Side-chain recognition of a DUF3168 domain by a helical minibinder

The surface covered by the binder is a stretch of β-sheet, with an adjoining helix and loops, on a DUF3168 domain-containing protein from Rhodospirillales. The 69-residue binder lays two helices across it. All structures and outcomes described here are computed predictions, not experimental measurements.

Target: MILLSPVIERLRGIKNAAGGKLAHLVEGSIAYAAATKAGAALGDGPNFYVLPLGDLPEPAKAEGGPQVVMSQFQVQVFQRLHGSVQGFTKEAELVDLENRILGSLLGWRPETWLGPLSLARAGLSDFKDQELWWGMAFQTRYLLQPKS

Starting binder: SAYKKMLEGYKAFDEQSLKNIASALKQVNKFLKEHGDDPGALALKAFLKQMKKRVEAMLKEALEKLAKQ

This is the structural model for those sequences.
Amino acid sequence: MILLSPVIERLRGIKNAAGGKLAHLVEGSIAYAAATKAGAALGDGPNFYVLPLGDLPEPAKAEGGPQVVMSQFQVQVFQRLHGSVQGFTKEAELVDLENRILGSLLGWRPETWLGPLSLARAGLSDFKDQELWWGMAFQTRYLLQPKS
Amino acid sequence: SAYKKMLEGYKAFDEQSLKNIASALKQVNKFLKEHGDDPGALALKAFLKQMKKRVEAMLKEALEKLAKQ
Repeated sequence: MILLSPVIERLRGIKNAAGGKLAHLVEGSIAYAAATKAGAALGDGPNFYVLPLGDLPEPAKAEGGPQVVMSQFQVQVFQRLHGSVQGFTKEAELVDLENRILGSLLGWRPETWLGPLSLARAGLSDFKDQELWWGMAFQTRYLLQPKS
Repeated sequence: SAYKKMLEGYKAFDEQSLKNIASALKQVNKFLKEHGDDPGALALKAFLKQMKKRVEAMLKEALEKLAKQ
């Protein structure tokens, strides 16, 4: 498992078009578990939750040699949508949020020994009661070296 | 194989995401029918349609790769 605190820190640094913070909150798995409980007080967001998805080692190319390990994490996004004439989310703001997250993470190396991040998957997790949950899974690679 | 397991995970993620998108689009379309062309609801609909196209493309690719395993 890679450390996800550098990812959280990077996401906290993203600016919106007005120069303010893009995310209201950026947190990890413990906060996500609390946020997904019934009756959770989420506010309007946007809130980002950085979740580990696990590691997948590839077989070593040579017996006793190093293995490539693919490591994945998800940026799960919560947004409350205001679907009224007086308070609504504009289409440009939804697309801009996604683009700014991608622009910050794609090609970035959280650590010098990690490969650059790429997008593995993106999709919708839930939509009900004007609460939108969607996310992007990112992947990186590292070498797992056997000890001599 | 780890690669096959990865592709199976992608397929499952994409299929669930498409179900969620279909449900969300149904809700948004109902809202638009009942309340008219609310700009926020139209924005959400456009976002969901774009996401649907990308998830469908990713699912197609995953299925093609799985067929080669």

At the outset, the binder's first helix runs from the target's L56 and M70, past R121, to F127. Its second helix meets the target's L81, L94, E98 and W134. Each mutant is made from the working design, the best so far, and compared with it.

Mutant 1. Q to S at position 27 is predicted to render the binder less potent at binding the target. Q27, in the first helix, lies against the target's F127 and hydrogen bonds to its backbone. Serine, also polar but probably too short, keeps neither contact.

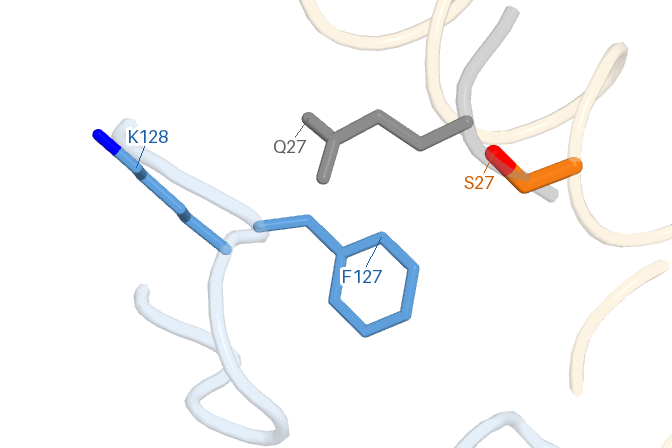
Q to S at position 27 near target F127 and K128, with the old side chain gray, the new one orange and target residues blue. Here and below, any dashes link polar atoms that lie close in one sampled model; the text goes by what most predictions agree on, which may be fewer bonds.

Mutant 2. The variant combining D to N at position 14, P to A at position 39 and V to R at position 55 should bind far less tightly than the working design. No reliable bound arrangement emerges. Neutralizing D14 removes the charge that pairs with the target's R121, while the new arginine adds bulk and positive charge beside target A122 and G123. P39 only grazes target T89. The three effects cannot be separated.

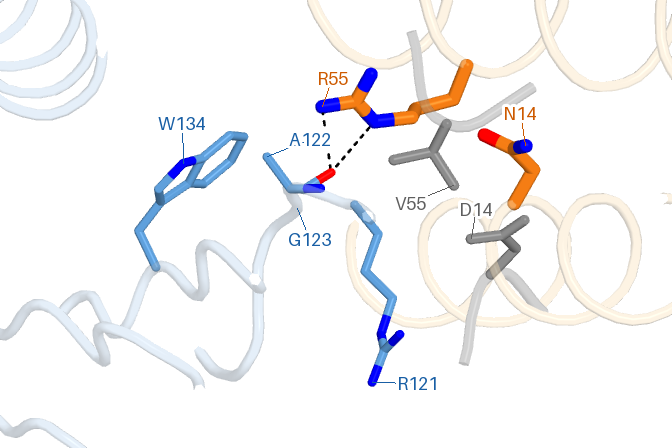
V to R at position 55 and D to N at position 14, with target R121, A122, G123 and W134.

Mutant 3. With Q to N at position 27, the complex is likely looser. Asparagine retains the amide but is one methylene shorter, and both contacts with target F127 disappear. Elsewhere, binder L44 gains contact with target L94, and binder M58 loses its backbone hydrogen bond to target R121. Together with serine, this suggests that reach matters at position 27.

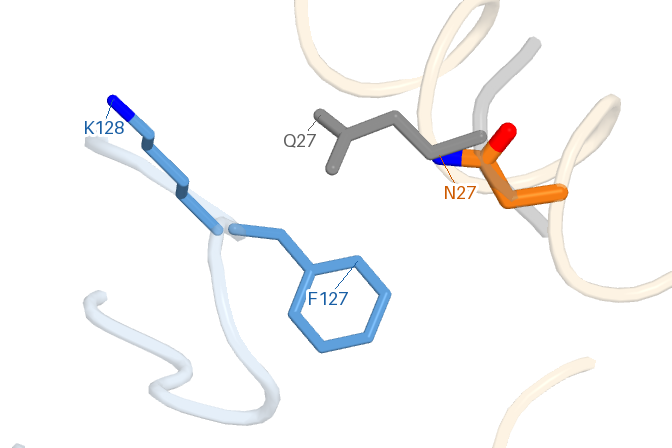
Q to N at position 27, with target F127 and K128.

Mutant 4. For G to Q at position 40, the predicted affinity holds steady. Glycine in the second helix skims the target's F88 and T89, and glutamine skims H82 and F88. The larger residue apparently finds room but no firm partner.

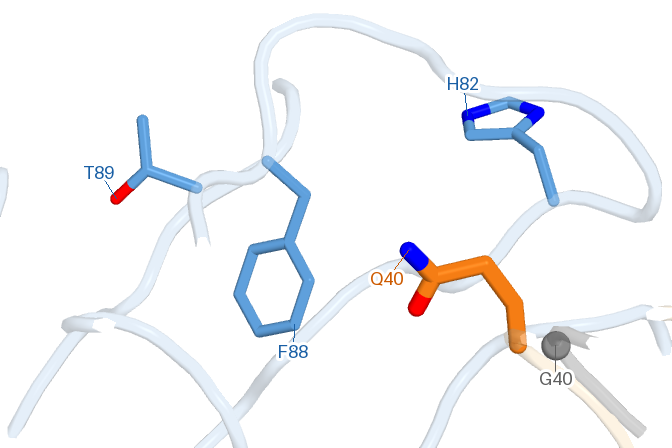
G to Q at position 40, with target H82, F88 and T89.

Mutant 5. Introduced into the binder, Y to D at position 10 leaves the modelled affinity essentially conserved. Y10, in the first helix, hydrogen bonds to the target's Q72 and Q139 and rests against A120 and R121. Aspartate keeps only R121, now through a salt bridge, and the backbone bond of binder M58 lapses. The ion pair may offset these losses.

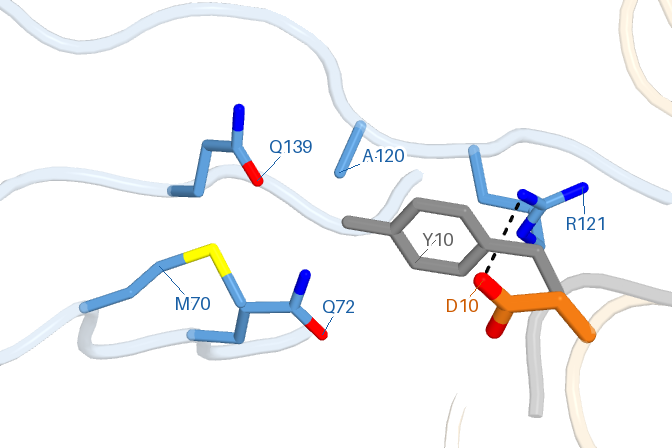
Y to D at position 10, with target Q72, A120, R121 and Q139.

Mutant 6. M to W at position 58 is predicted to make the binder more potent. Methionine, late in the second helix, meets only the target's R121. Tryptophan lacks the backbone hydrogen bond here but spreads over L119, R121 and A122, and binder A2 gains contact with target L56. The broad indole plausibly buries more of the strand's nonpolar surface. This mutant becomes the working design.

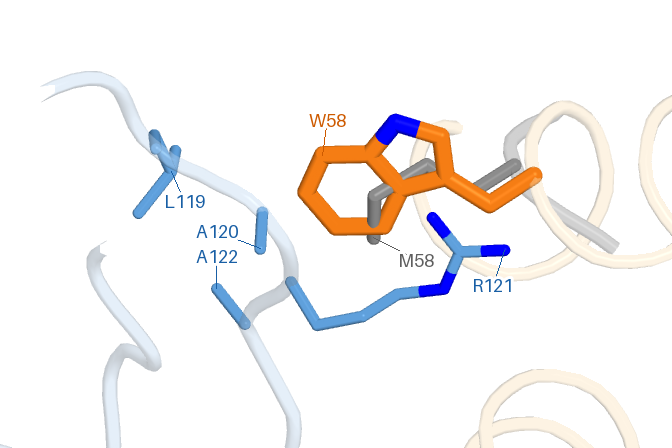
M to W at position 58, with target L119, A120, R121 and A122.

Mutant 7. The variant with A to P at position 24 should bind less tightly. Both residues touch the target's F127, but binder Q27 now loses its hold on that residue entirely. Proline lacks a backbone NH and may distort the first helix, displacing the glutamine one turn away.

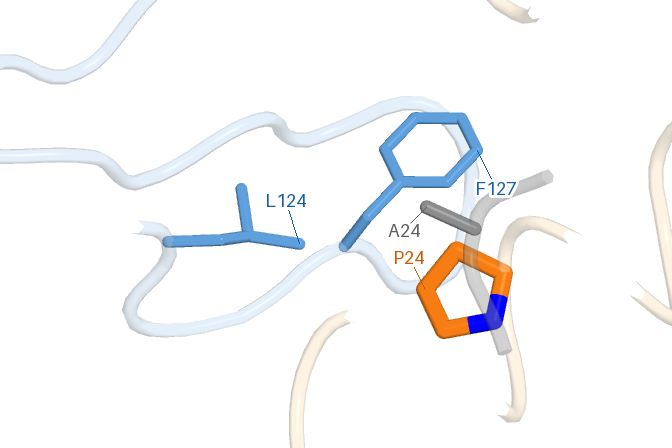
A to P at position 24, with target L124 and F127.

Mutant 8. With A to L at position 2, F to I at position 13 and Q to L at position 27, the complex is likely looser. L2 touches target L56 as alanine does. I13 gives up the ring's contacts with target R121, A122 and G123, while L27 reaches target F127 but cannot make the side-chain hydrogen bond. Binder Y10 also loses its bond to target Q139. Any of these losses could contribute.

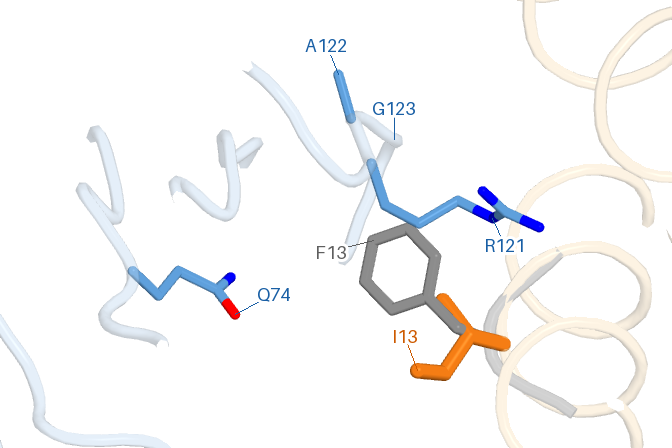
F to I at position 13, with target Q74, R121, A122 and G123.

Mutant 9. For A to V at position 24, D to N at position 38 and F to I at position 47, the predicted affinity declines sharply. V24 still meets target F127, and N38, in the binder's loop, bonds to the backbone of target V85. In the second helix, however, F47's contacts with target L94 and W134 give way to isoleucine's with E91 and V95. Binder W58 gains a backbone hydrogen bond, but Q27 loses its bond, and L44 and L48 leave target L81 and L124. Poorer filling of the hydrophobic patch is a plausible cause, though no mutation is isolated.

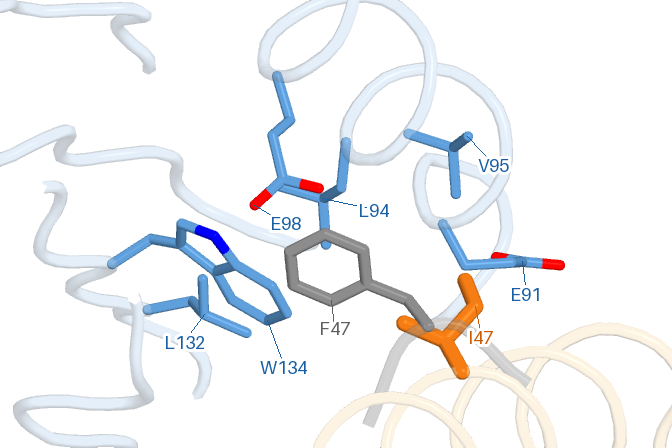
F to I at position 47, with target E91, L94, V95 and W134.

Mutant 10. Together, Y to N at position 10, A to E at position 24 and R to M at position 54 severely compromise the modelled affinity. The binder cannot be placed with confidence. N10 has neither tyrosine's ring nor aspartate's charge, and E24 brings a carboxylate to a position facing the nonpolar target F127. R54 has no persistent contact to lose in this working design. Individual contributions remain unknown.

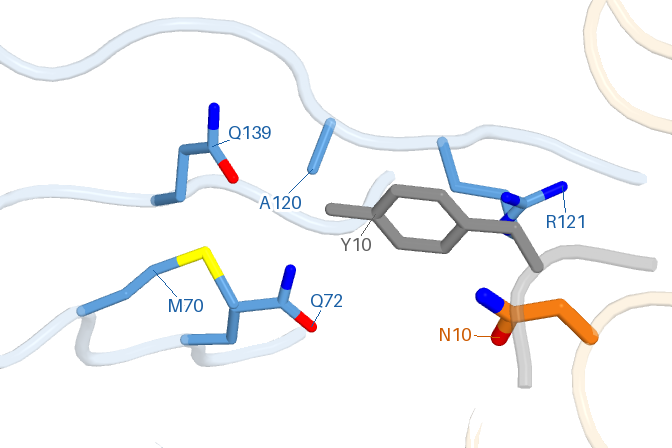
Y to N at position 10, with target Q72, A120, R121 and Q139.

Mutant 11. F to W at position 47 is predicted to render the binder more potent. Tryptophan keeps phenylalanine's contacts with the target's L94 and W134 and adds V95 and L132. The larger ring appears to fill more of the hydrophobic patch between the target's helix and sheet. The working design now carries W47 and W58.

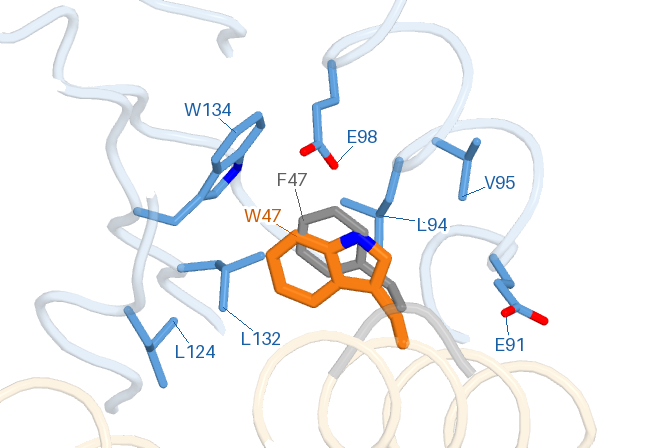
F to W at position 47, with target L94, V95, L132 and W134.

Mutant 12. The variant with Y to F at position 10 should bind about as well as the working design. Without the hydroxyl, the bonds to target Q72 and Q139 vanish, but the ring stays against A120 and R121. Binder M6 leaves target M70, and binder W58 gains a backbone bond to R121. As with aspartate, tyrosine's hydrogen bonds seem dispensable.

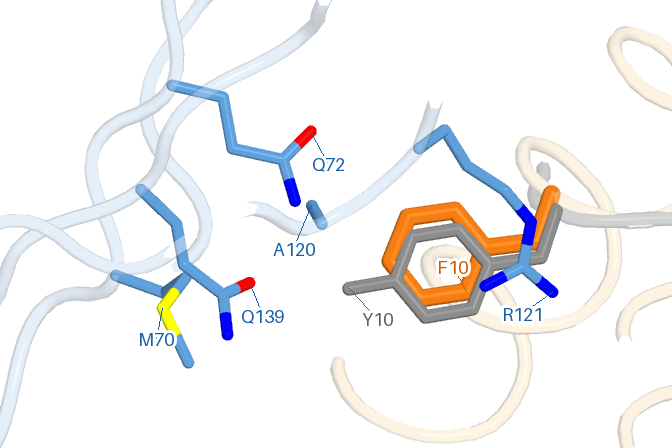
Y to F at position 10, with target Q72, A120, R121 and Q139.

Mutant 13. With Y to E at position 3, the complex is likely no tighter or looser. Neither residue, at the start of the first helix, engages the target consistently, which presumably explains the tolerance.

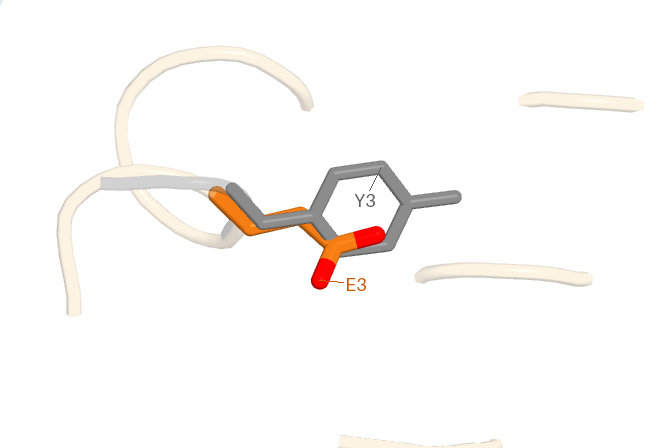
Y to E at position 3, with no target residue close enough to be drawn.

Mutant 14. For D to G at position 38, the computed affinity holds steady. Aspartate brushes the target's S84 and F88, and glycine brushes V85, Q86 and G87. One marginal loop contact replaces another.

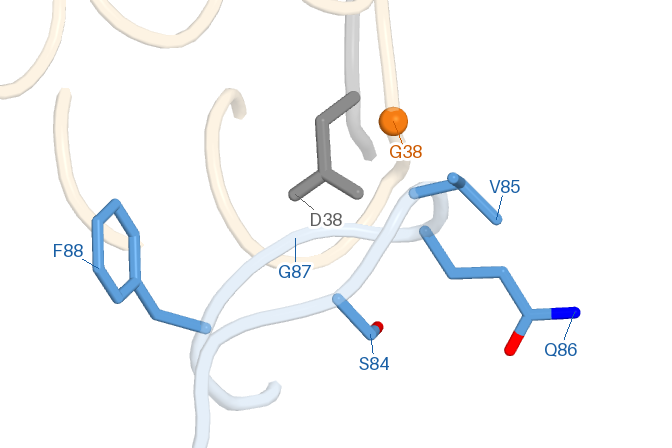
D to G at position 38, with target residues S84 to F88.

Mutant 15. F to Q at position 31 gives a predicted affinity that is conserved. The ring in the first helix leans on the target's S84, whereas glutamine merely grazes Q130. Binder W58 gains its backbone bond to target R121. Contact between this ring and a small polar residue seems to add little.

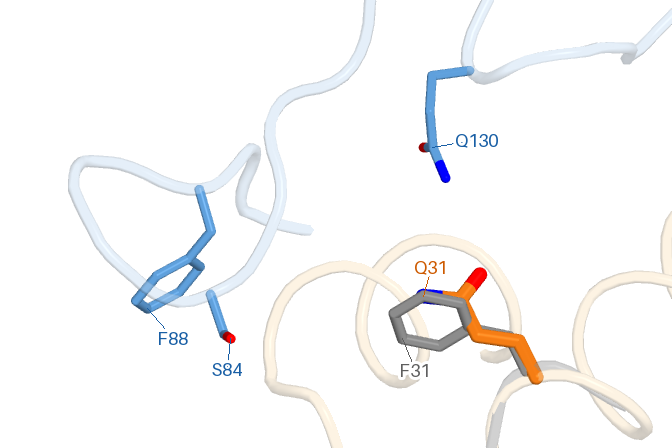
F to Q at position 31, with target S84, F88 and Q130.

Mutant 16. Combining F to Y at position 13, Q to A at position 50 and V to N at position 55 is predicted to make the binder more potent. Y13 keeps target R121 and A122, trades G123 for Q74 and A137, and hydrogen bonds to Q74. N55 bonds to the backbone of target A122, which valine only skims. A50 drops a faint contact with target V95. Binder S17 now touches target G123 and binder W58 bonds to R121, while Y10 loses its bond to target Q72. The new polar pairings may explain the gain, but no single mutation can be credited. All three enter the working design.

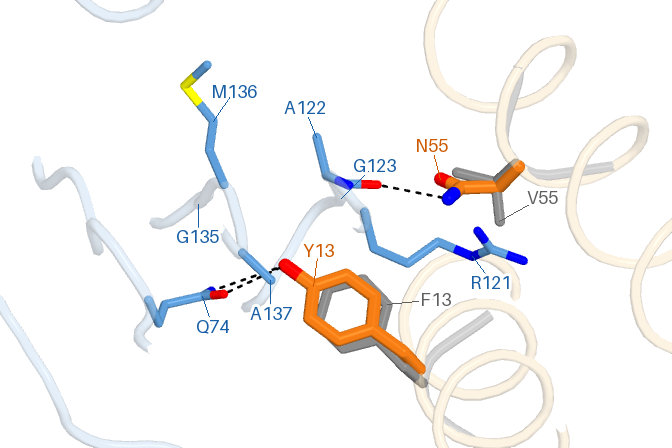
F to Y at position 13 and V to N at position 55, with target Q74, R121, A122 and A137.

Mutant 17. The variant with K to R at position 5 should bind as well as the working design. Lysine, early in the first helix, lies along the target's L56, while arginine only brushes L56 and P57. The charge is preserved, and the weakened contact appears peripheral.

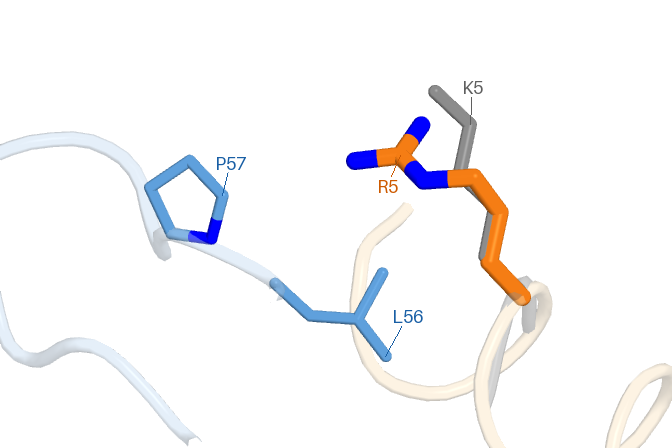
K to R at position 5, with target L56 and P57.

Mutant 18. With D to Q at position 38, the complex is likely about as tight as before. Aspartate here rests against the target's S84, and glutamine finds no lasting partner. Like glycine, it suggests that this loop side chain contributes little.

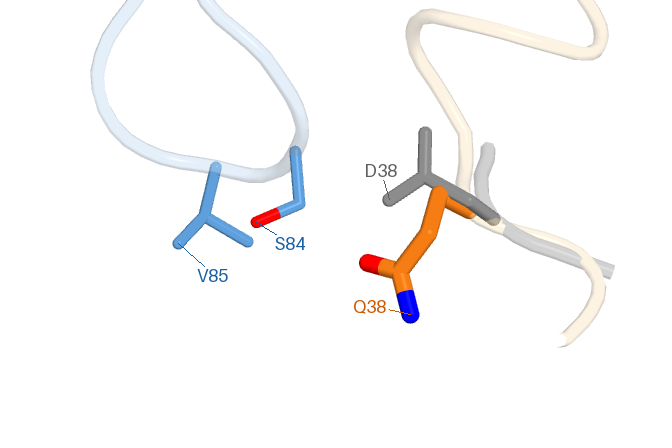
D to Q at position 38, with target S84 and V85.

The best design overall is mutant 16, which carries Y13, W47, A50, N55 and W58. Its interface is modelled with confidence, and it is predicted to bind far more tightly than the starting binder.

Final binder: SAYKKMLEGYKAYDEQSLKNIASALKQVNKFLKEHGDDPGALALKAWLKAMKKRNEAWLKEALEKLAKQ

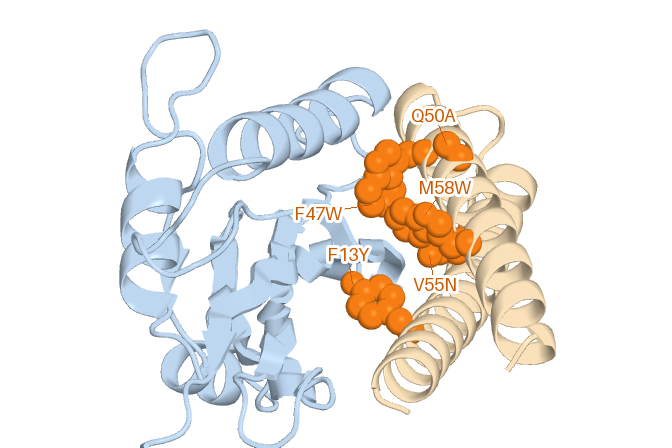
The whole final complex, with the target pale blue, the binder pale orange and the side chains that differ from the start as orange spheres.

Against this target, the predictions favor large aromatics at two binder positions: W47 over the target's L94, L132 and W134, and W58 over L119, R121 and A122. They also favor polar groups long enough to reach their partners. Binder Q27 bonds to the backbone of target F127, while Y13 and N55, supported only jointly with A50, bond to target Q74 and the A122 backbone.

In the final model, binder S17 and N20 add hydrogen bonds to the same strand, I21, L48 and M51 cover target L124, and D14 and R54 pair with target R121 and E98. None of these is tested alone. Position 10 accepts an aromatic or aspartate beside target R121, and positions 3, 5, 31, 38 and 40 tolerate the replacements tried.

The predictions disfavor shortening Q27 or placing proline at position 24. Less certainly, because the evidence comes from combined mutations, they argue against isoleucine at positions 13 and 47, loss of the charge at 14, glutamate at 24 and arginine at 55.